The target is a cold shock domain-containing protein from a Deltaproteobacteria bacterium.

Target sequence: MPAGPKSKGKIKKMVRDRGFGFIRGDDGKEVFFHRSGLNAGEYDVLNEGDIVEYIVQEGPRGARAEHVRHATAESATA

Starting nanobody sequence: QVQLQESGGGLVQPGGSLRLSCAASGTDDFYIFTGWYRQAPGKERELVASIIIDGDTNYAESVEGRFTISRDNVKNTLYLQMNSLKPEDTAMYYCRDMFDGSWGQGTQVTVSS

Every structure and every effect on binding described here is a computed estimate, plausible but never measured in an experiment.

The first variant, I32T + I52V + I53P, was disfavored by the calculation, so the starting design stayed the baseline. Counting straight along the nanobody chain, I32 sits in CDR1 and packed against the target's F20, while I52 in CDR2 lay on the target's F22. Next to it, I53 only grazed the target's K13, V15 and F22. None of the replacements was placed with confidence. All three trim or reshape greasy side chains that face an aromatic patch, which may be why the variant suffered, but their effects cannot be separated.

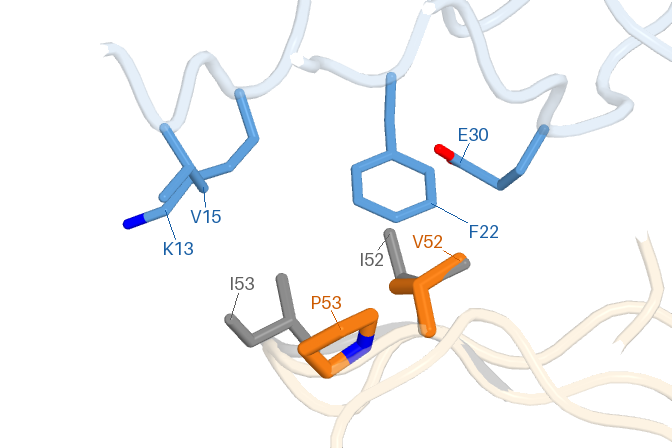
Close-up of I52V and I53P laid onto the earlier design's pose, with the old side chains in gray, the new ones in orange and the target's K13, V15, F22 and E30 in blue. The close-ups each come from a single predicted structure, whose polar contacts are dashed; the text goes by what most predictions agree on, which may be fewer bonds.

With D56E, computed binding went down. D56, in CDR2, packed on the target's K12 and formed a salt bridge with it, while sitting uncomfortably close to the like-charged E30 of the target. Glutamate keeps the negative charge but is longer, and the model could not settle where it would go. One possible reason is that the extra length brought the charge into more conflict with the target's E30.

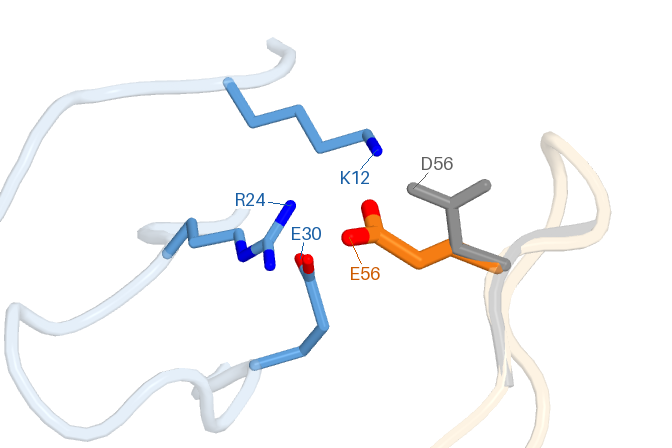
Close-up of D56E laid onto the earlier design's pose, with the target's K12, R24 and E30.

The same position was then given an aromatic ring, D56Y, and this too was disfavored by the calculation. The mutation removed the aspartate that had paired with the target's K12, and the position of the tyrosine was left uncertain. A large ring may simply be a poor fit for a spot surrounded by charged target residues.

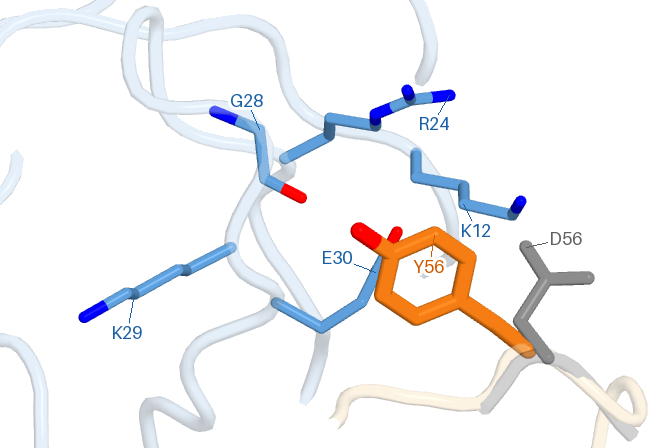
Close-up of D56Y laid onto the earlier design's pose, with the target's K12, R24, G28, K29 and E30.

Computed binding also fell for Y31H + I32L + D56T. In the baseline, Y31 of CDR1 made only light contact with the target's R18, I32 covered the target's F20, and D56 held its salt bridge to the target's K12. The new side chains had no reliable positions. Threonine cannot supply the charge that paired with K12, which may have contributed, but the variant does not show which mutation did the damage.

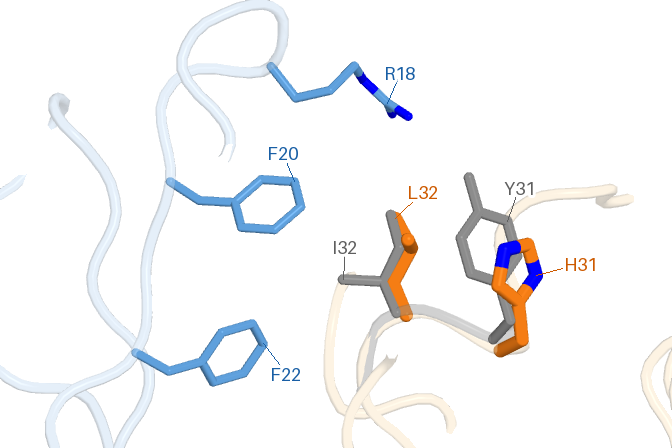
Close-up of Y31H and I32L laid onto the earlier design's pose, with the target's R18, F20 and F22.

I32Y + I52L + D100Y was another variant that the calculation disfavored. It altered both isoleucines lying on the target's F20 and F22, together with D100 in CDR3, whose backbone hydrogen-bonded to the target's R61. The model was unsure of all the replacements. Leucine is as greasy as isoleucine but differently shaped, and tyrosine is larger and partly polar, so a disturbed fit against the two phenylalanines is a reasonable guess, with no single mutation to blame.

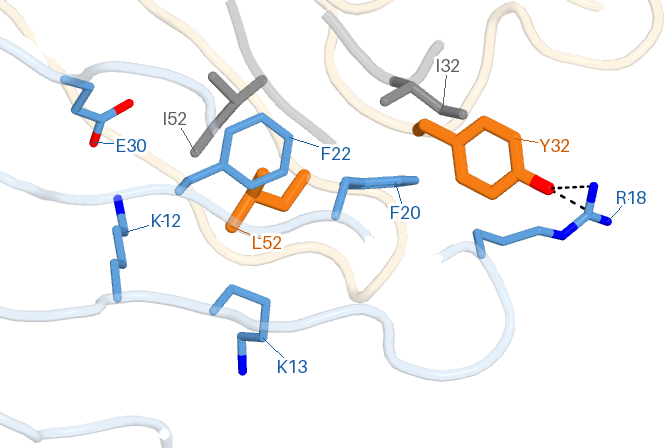
Close-up of I32Y and I52L with the target's K12, K13, R18, F20, F22 and E30.

F99W, a single mutation in CDR3, lowered computed binding. F99 packed on the target's F20 and F32, and its backbone hydrogen-bonded to the target's R64. Tryptophan is also aromatic, so the chemistry was broadly kept, yet the model gave it no dependable position. Its greater bulk is the likeliest difference: the space beside F20 and F32 may not have admitted the larger ring system.

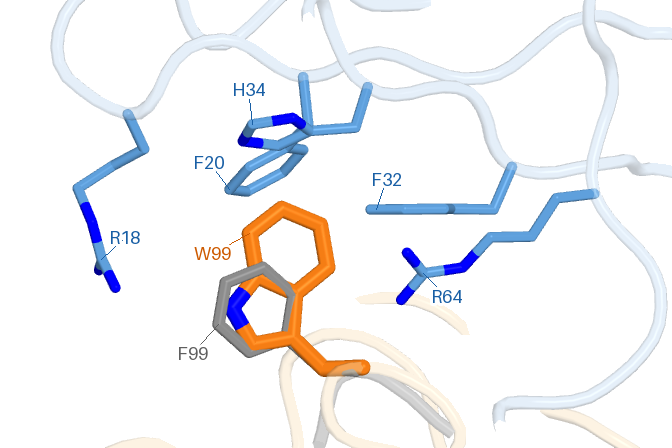
Close-up of F99W laid onto the earlier design's pose, with the target's R18, F20, F32, H34 and R64.

I32Y on its own was likewise disfavored, which isolates a mutation seen earlier only in company. The isoleucine had been packed on the target's F20, and the contacts of the tyrosine could not be predicted reliably. An aromatic partner for a phenylalanine sounds attractive, but tyrosine is bigger and carries a polar hydroxyl, and either feature may suit this greasy contact less well than a compact isoleucine.

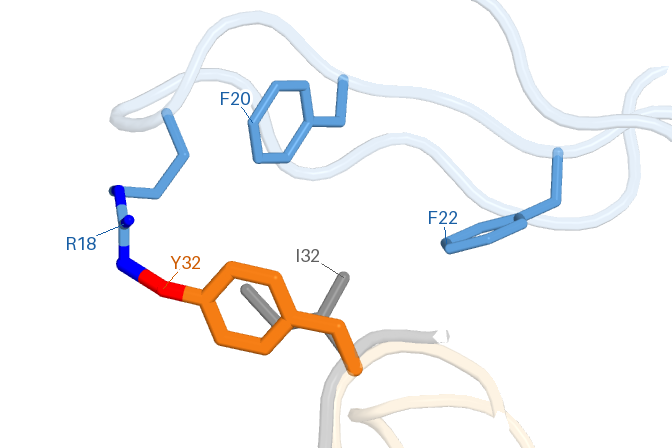
Close-up of I32Y with the target's R18, F20 and F22.

D29G brought computed binding down. D29, in CDR1, formed a salt bridge with the target's R18. Glycine has no side chain with which to replace that pairing, and it also tends to make a loop more flexible. Loss of the opposite charge is the simplest explanation, although the uncertain pose of the variant keeps it tentative.

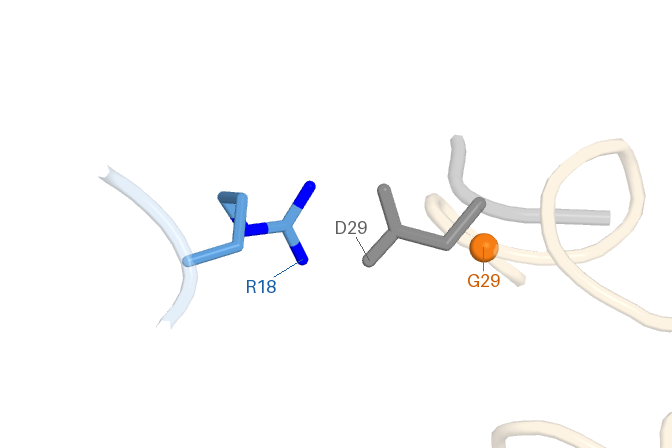
Close-up of D29G laid onto the earlier design's pose, with the target's R18.

The calculation disfavored D29G + R96V + D100E as well. Besides D29 and its partner R18 on the target, this variant changed two CDR3 residues: R96, whose side chain hydrogen-bonded to the backbone of the target's P60 and packed on the target's R61, and D100, whose backbone hydrogen-bonded to R61. Valine cannot make the hydrogen bond that arginine's side chain made. D29G was already unfavorable alone, so the separate contributions of R96V and D100E remain unknown.

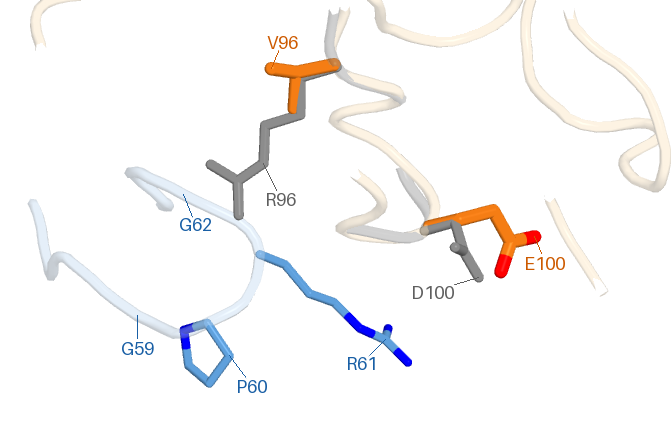
Close-up of R96V and D100E laid onto the earlier design's pose, with the target's G59, P60, R61 and G62.

For I32Y + I52L + N58S, computed binding was again lower than the baseline's. The two isoleucines lay on the target's F20 and F22, whereas N58, in CDR2, merely brushed the target's G28, K29 and E30. No new side chain could be located firmly. I32Y had been harmful by itself and may account for much of the loss; what I52L and N58S added cannot be told.

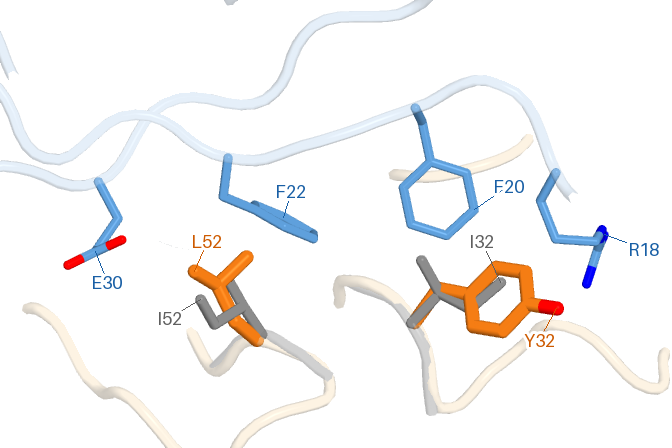
Close-up of I32Y and I52L laid onto the earlier design's pose, with the target's R18, F20, F22 and E30.

I52S + F99L + D100E went down in computed binding too. Serine put a small polar group where I52 had packed on the target's F22, and leucine replaced the aromatic ring that F99 had laid against the target's F20 and F32. Less greasy and aromatic surface facing those phenylalanines is a sensible reading, but the mutations came together and their new contacts were unresolved.

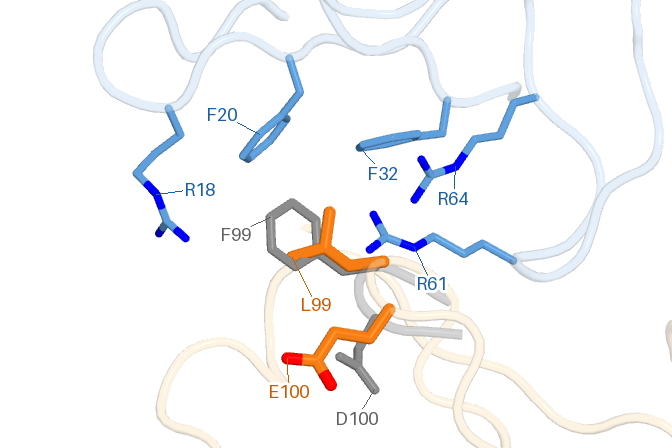
Close-up of F99L and D100E laid onto the earlier design's pose, with the target's F20, R18, F32, R61 and R64.

F33W was favored by the calculation, and it became the new baseline. F33, in CDR1, had packed on the target's F22 and F32; the tryptophan kept both and reached the target's V31 as well. Elsewhere, Y31 gained a hydrogen bond to the target's R18 and the backbone of M98 gained one to the target's R64, while F99 lost its packing on the target's F20. The larger aromatic surface probably helped by covering more of this greasy patch.

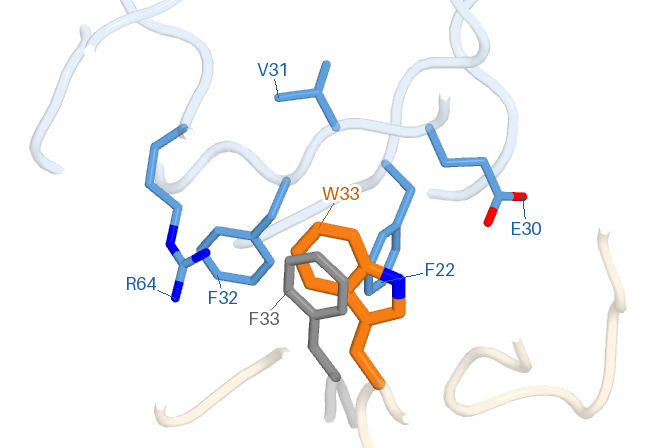
Close-up of F33W with the target's F22, E30, V31, F32 and R64.

M98R, tested on the F33W baseline, left computed binding about where it was and was not carried forward. In CDR3, M98 had offered a backbone hydrogen bond to the target's R64; R98 instead formed a salt bridge with the target's E30. W33 also gained a hydrogen bond to E30, I32 reached the target's F22, and D56 formed a salt bridge with the target's K12, but Y31 lost its hydrogen bond to the target's R18. The gains and losses may roughly have cancelled.

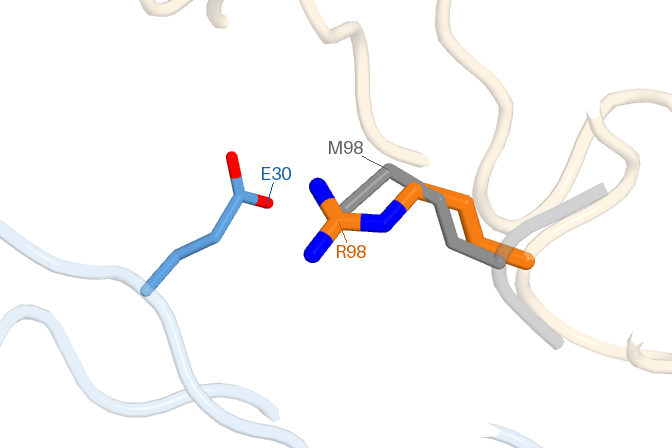
Close-up of M98R with the target's E30.

I52K was strongly disfavored, with a large drop in computed binding. In this baseline I52 packed on the target's K13 as well as F22. Lysine put a positive charge next to another lysine and in front of a phenylalanine, so repulsion and the loss of a greasy contact are both likely causes, even though its exact position was unclear.

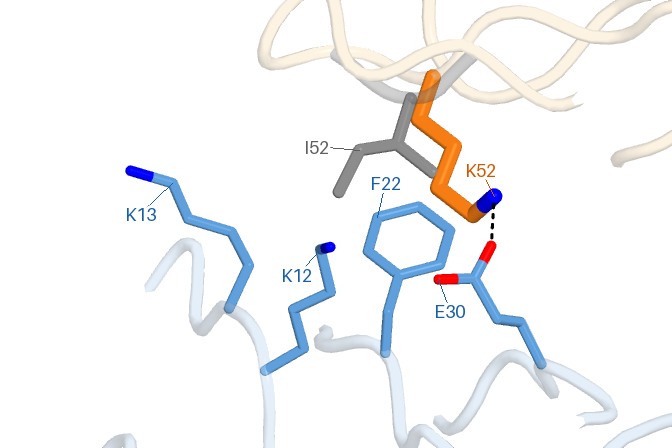
Close-up of I52K with the target's K12, K13, F22 and E30.

A far gentler change at the same place, I52V, also sent computed binding down by a large margin. Valine is still greasy, only slightly smaller than isoleucine. The size of the fall suggests that filling the space over the target's K13 and F22 matters, but with the valine's pose unsettled, the contacts do not fully explain so steep a loss.

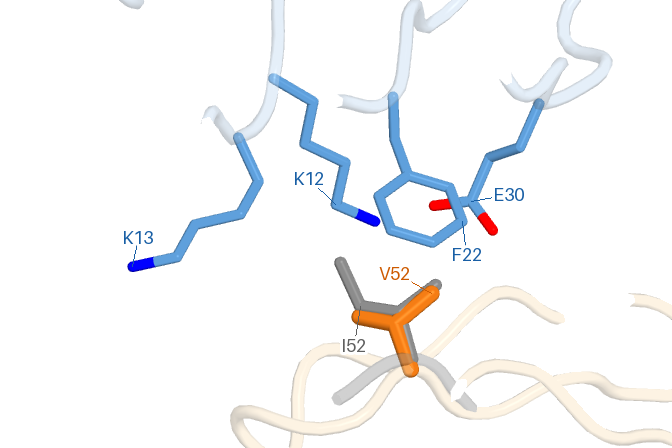
Close-up of I52V laid onto the earlier design's pose, with the target's K12, K13, F22 and E30.

D56Q + M98R + F99Y raised computed binding, and all three mutations joined F33W in the baseline. Q56 touched the target's K12 and K13 only lightly, where D56 had packed on K12. R98 again formed a salt bridge with the target's E30, and W33 now packed on E30 and hydrogen-bonded to it. Y99 kept the packing on the target's F32 and the backbone hydrogen bond to R64. Removing the negative charge of D56 near E30 may have helped. M98R had been neutral alone, so the gain depended on D56Q, F99Y or the combination, and which of these is unresolved.

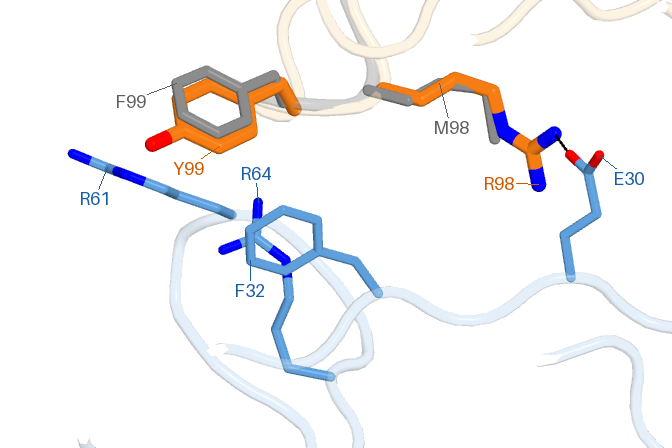
Close-up of M98R and F99Y with the target's E30, F32, R61 and R64.

I32Y, retried on this improved baseline, was strongly disfavored. I32 still packed on the target's F20, and once more the tyrosine could not be placed with confidence. The result agrees with the earlier test of the same mutation, and the same inference holds: a larger, more polar side chain seems poorly suited to this spot.

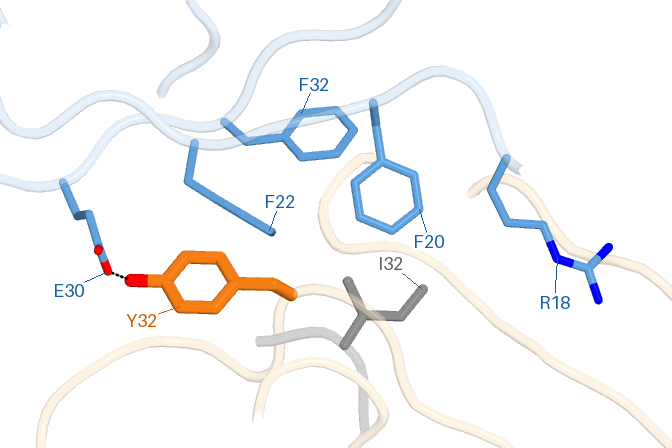
Close-up of I32Y with the target's R18, F20, F22, E30 and F32.

D100R was favored by the calculation and was carried forward. D100 had made only slight contact with the target's R61 and R64, while R100 sat close to the like-charged R61, and D29 lost its salt bridge with the target's R18. On paper both changes look unfavorable, so the contacts do not explain the gain.

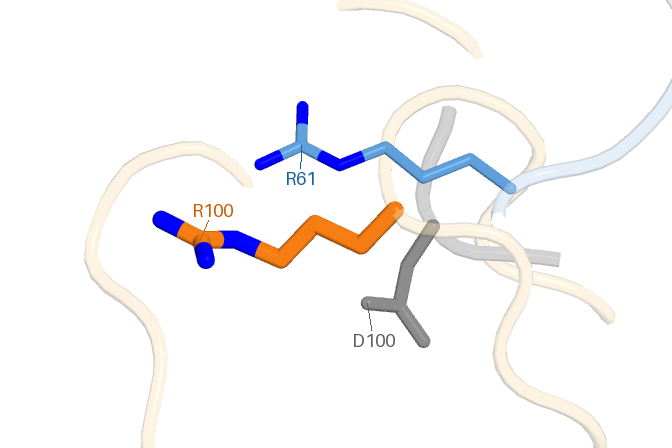
Close-up of D100R with the target's R61.

That variant was the best of all, combining F33W + D56Q + M98R + F99Y + D100R. The calculation favored it by a large margin over the starting nanobody, though the predicted interface is held with only moderate confidence.

Best design sequence: QVQLQESGGGLVQPGGSLRLSCAASGTDDFYIWTGWYRQAPGKERELVASIIIDGQTNYAESVEGRFTISRDNVKNTLYLQMNSLKPEDTAMYYCRDRYRGSWGQGTQVTVSS

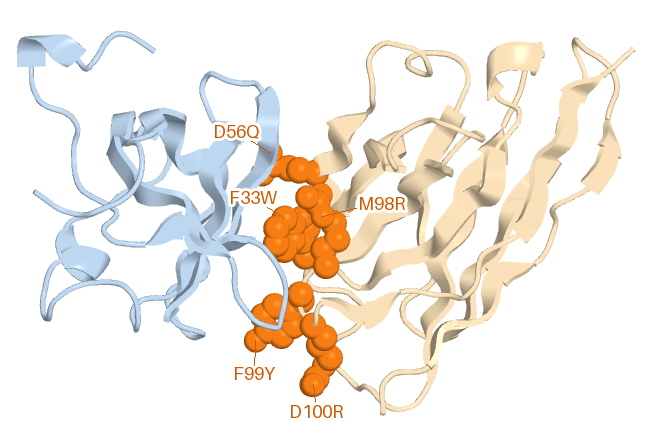
The whole final complex, with the target in pale blue, the binder in pale orange and the side chains that differ from the start as orange spheres.

What the predictions favor for this target is a greasy, closely fitted center with charged and polar contacts around it. The binder's I32, W33, I52 and Y99 cover the target's F20, F22, V31 and F32. Position 33 gained from a broad aromatic, tryptophan. Position 32 is best left as isoleucine: tyrosine failed alone on two baselines, and threonine and leucine appeared only in unfavorable combinations. Position 52 also calls for isoleucine, since valine and lysine each caused large predicted losses, and leucine and serine never appeared in a favorable variant. Position 99 suits a single-ring aromatic; tryptophan was unfavorable alone, while tyrosine was accepted as part of a favorable set.

Around that center, the target's E30 favors partners that can hydrogen-bond or carry positive charge. In the final model, W33 and S50 hydrogen-bond to it and R98 forms a salt bridge, though arginine at 98 brought no gain by itself. D54 pairs with the target's K13, and N58 hydrogen-bonds to the target's R24, so both look worth keeping. At position 56, close to both K12 and E30, glutamate and tyrosine were unfavorable, while neutral glutamine worked in combination.

The edges are less certain. Glycine at 29 was unfavorable, yet the best design no longer shows D29's salt bridge to the target's R18, so that pairing may not be essential. Arginine at 100 was favored despite sitting near the target's R61, and should be kept as an unexplained result, not turned into a rule. The clearest things to avoid are a positive charge at 52, even slight trimming there, and tyrosine at 32.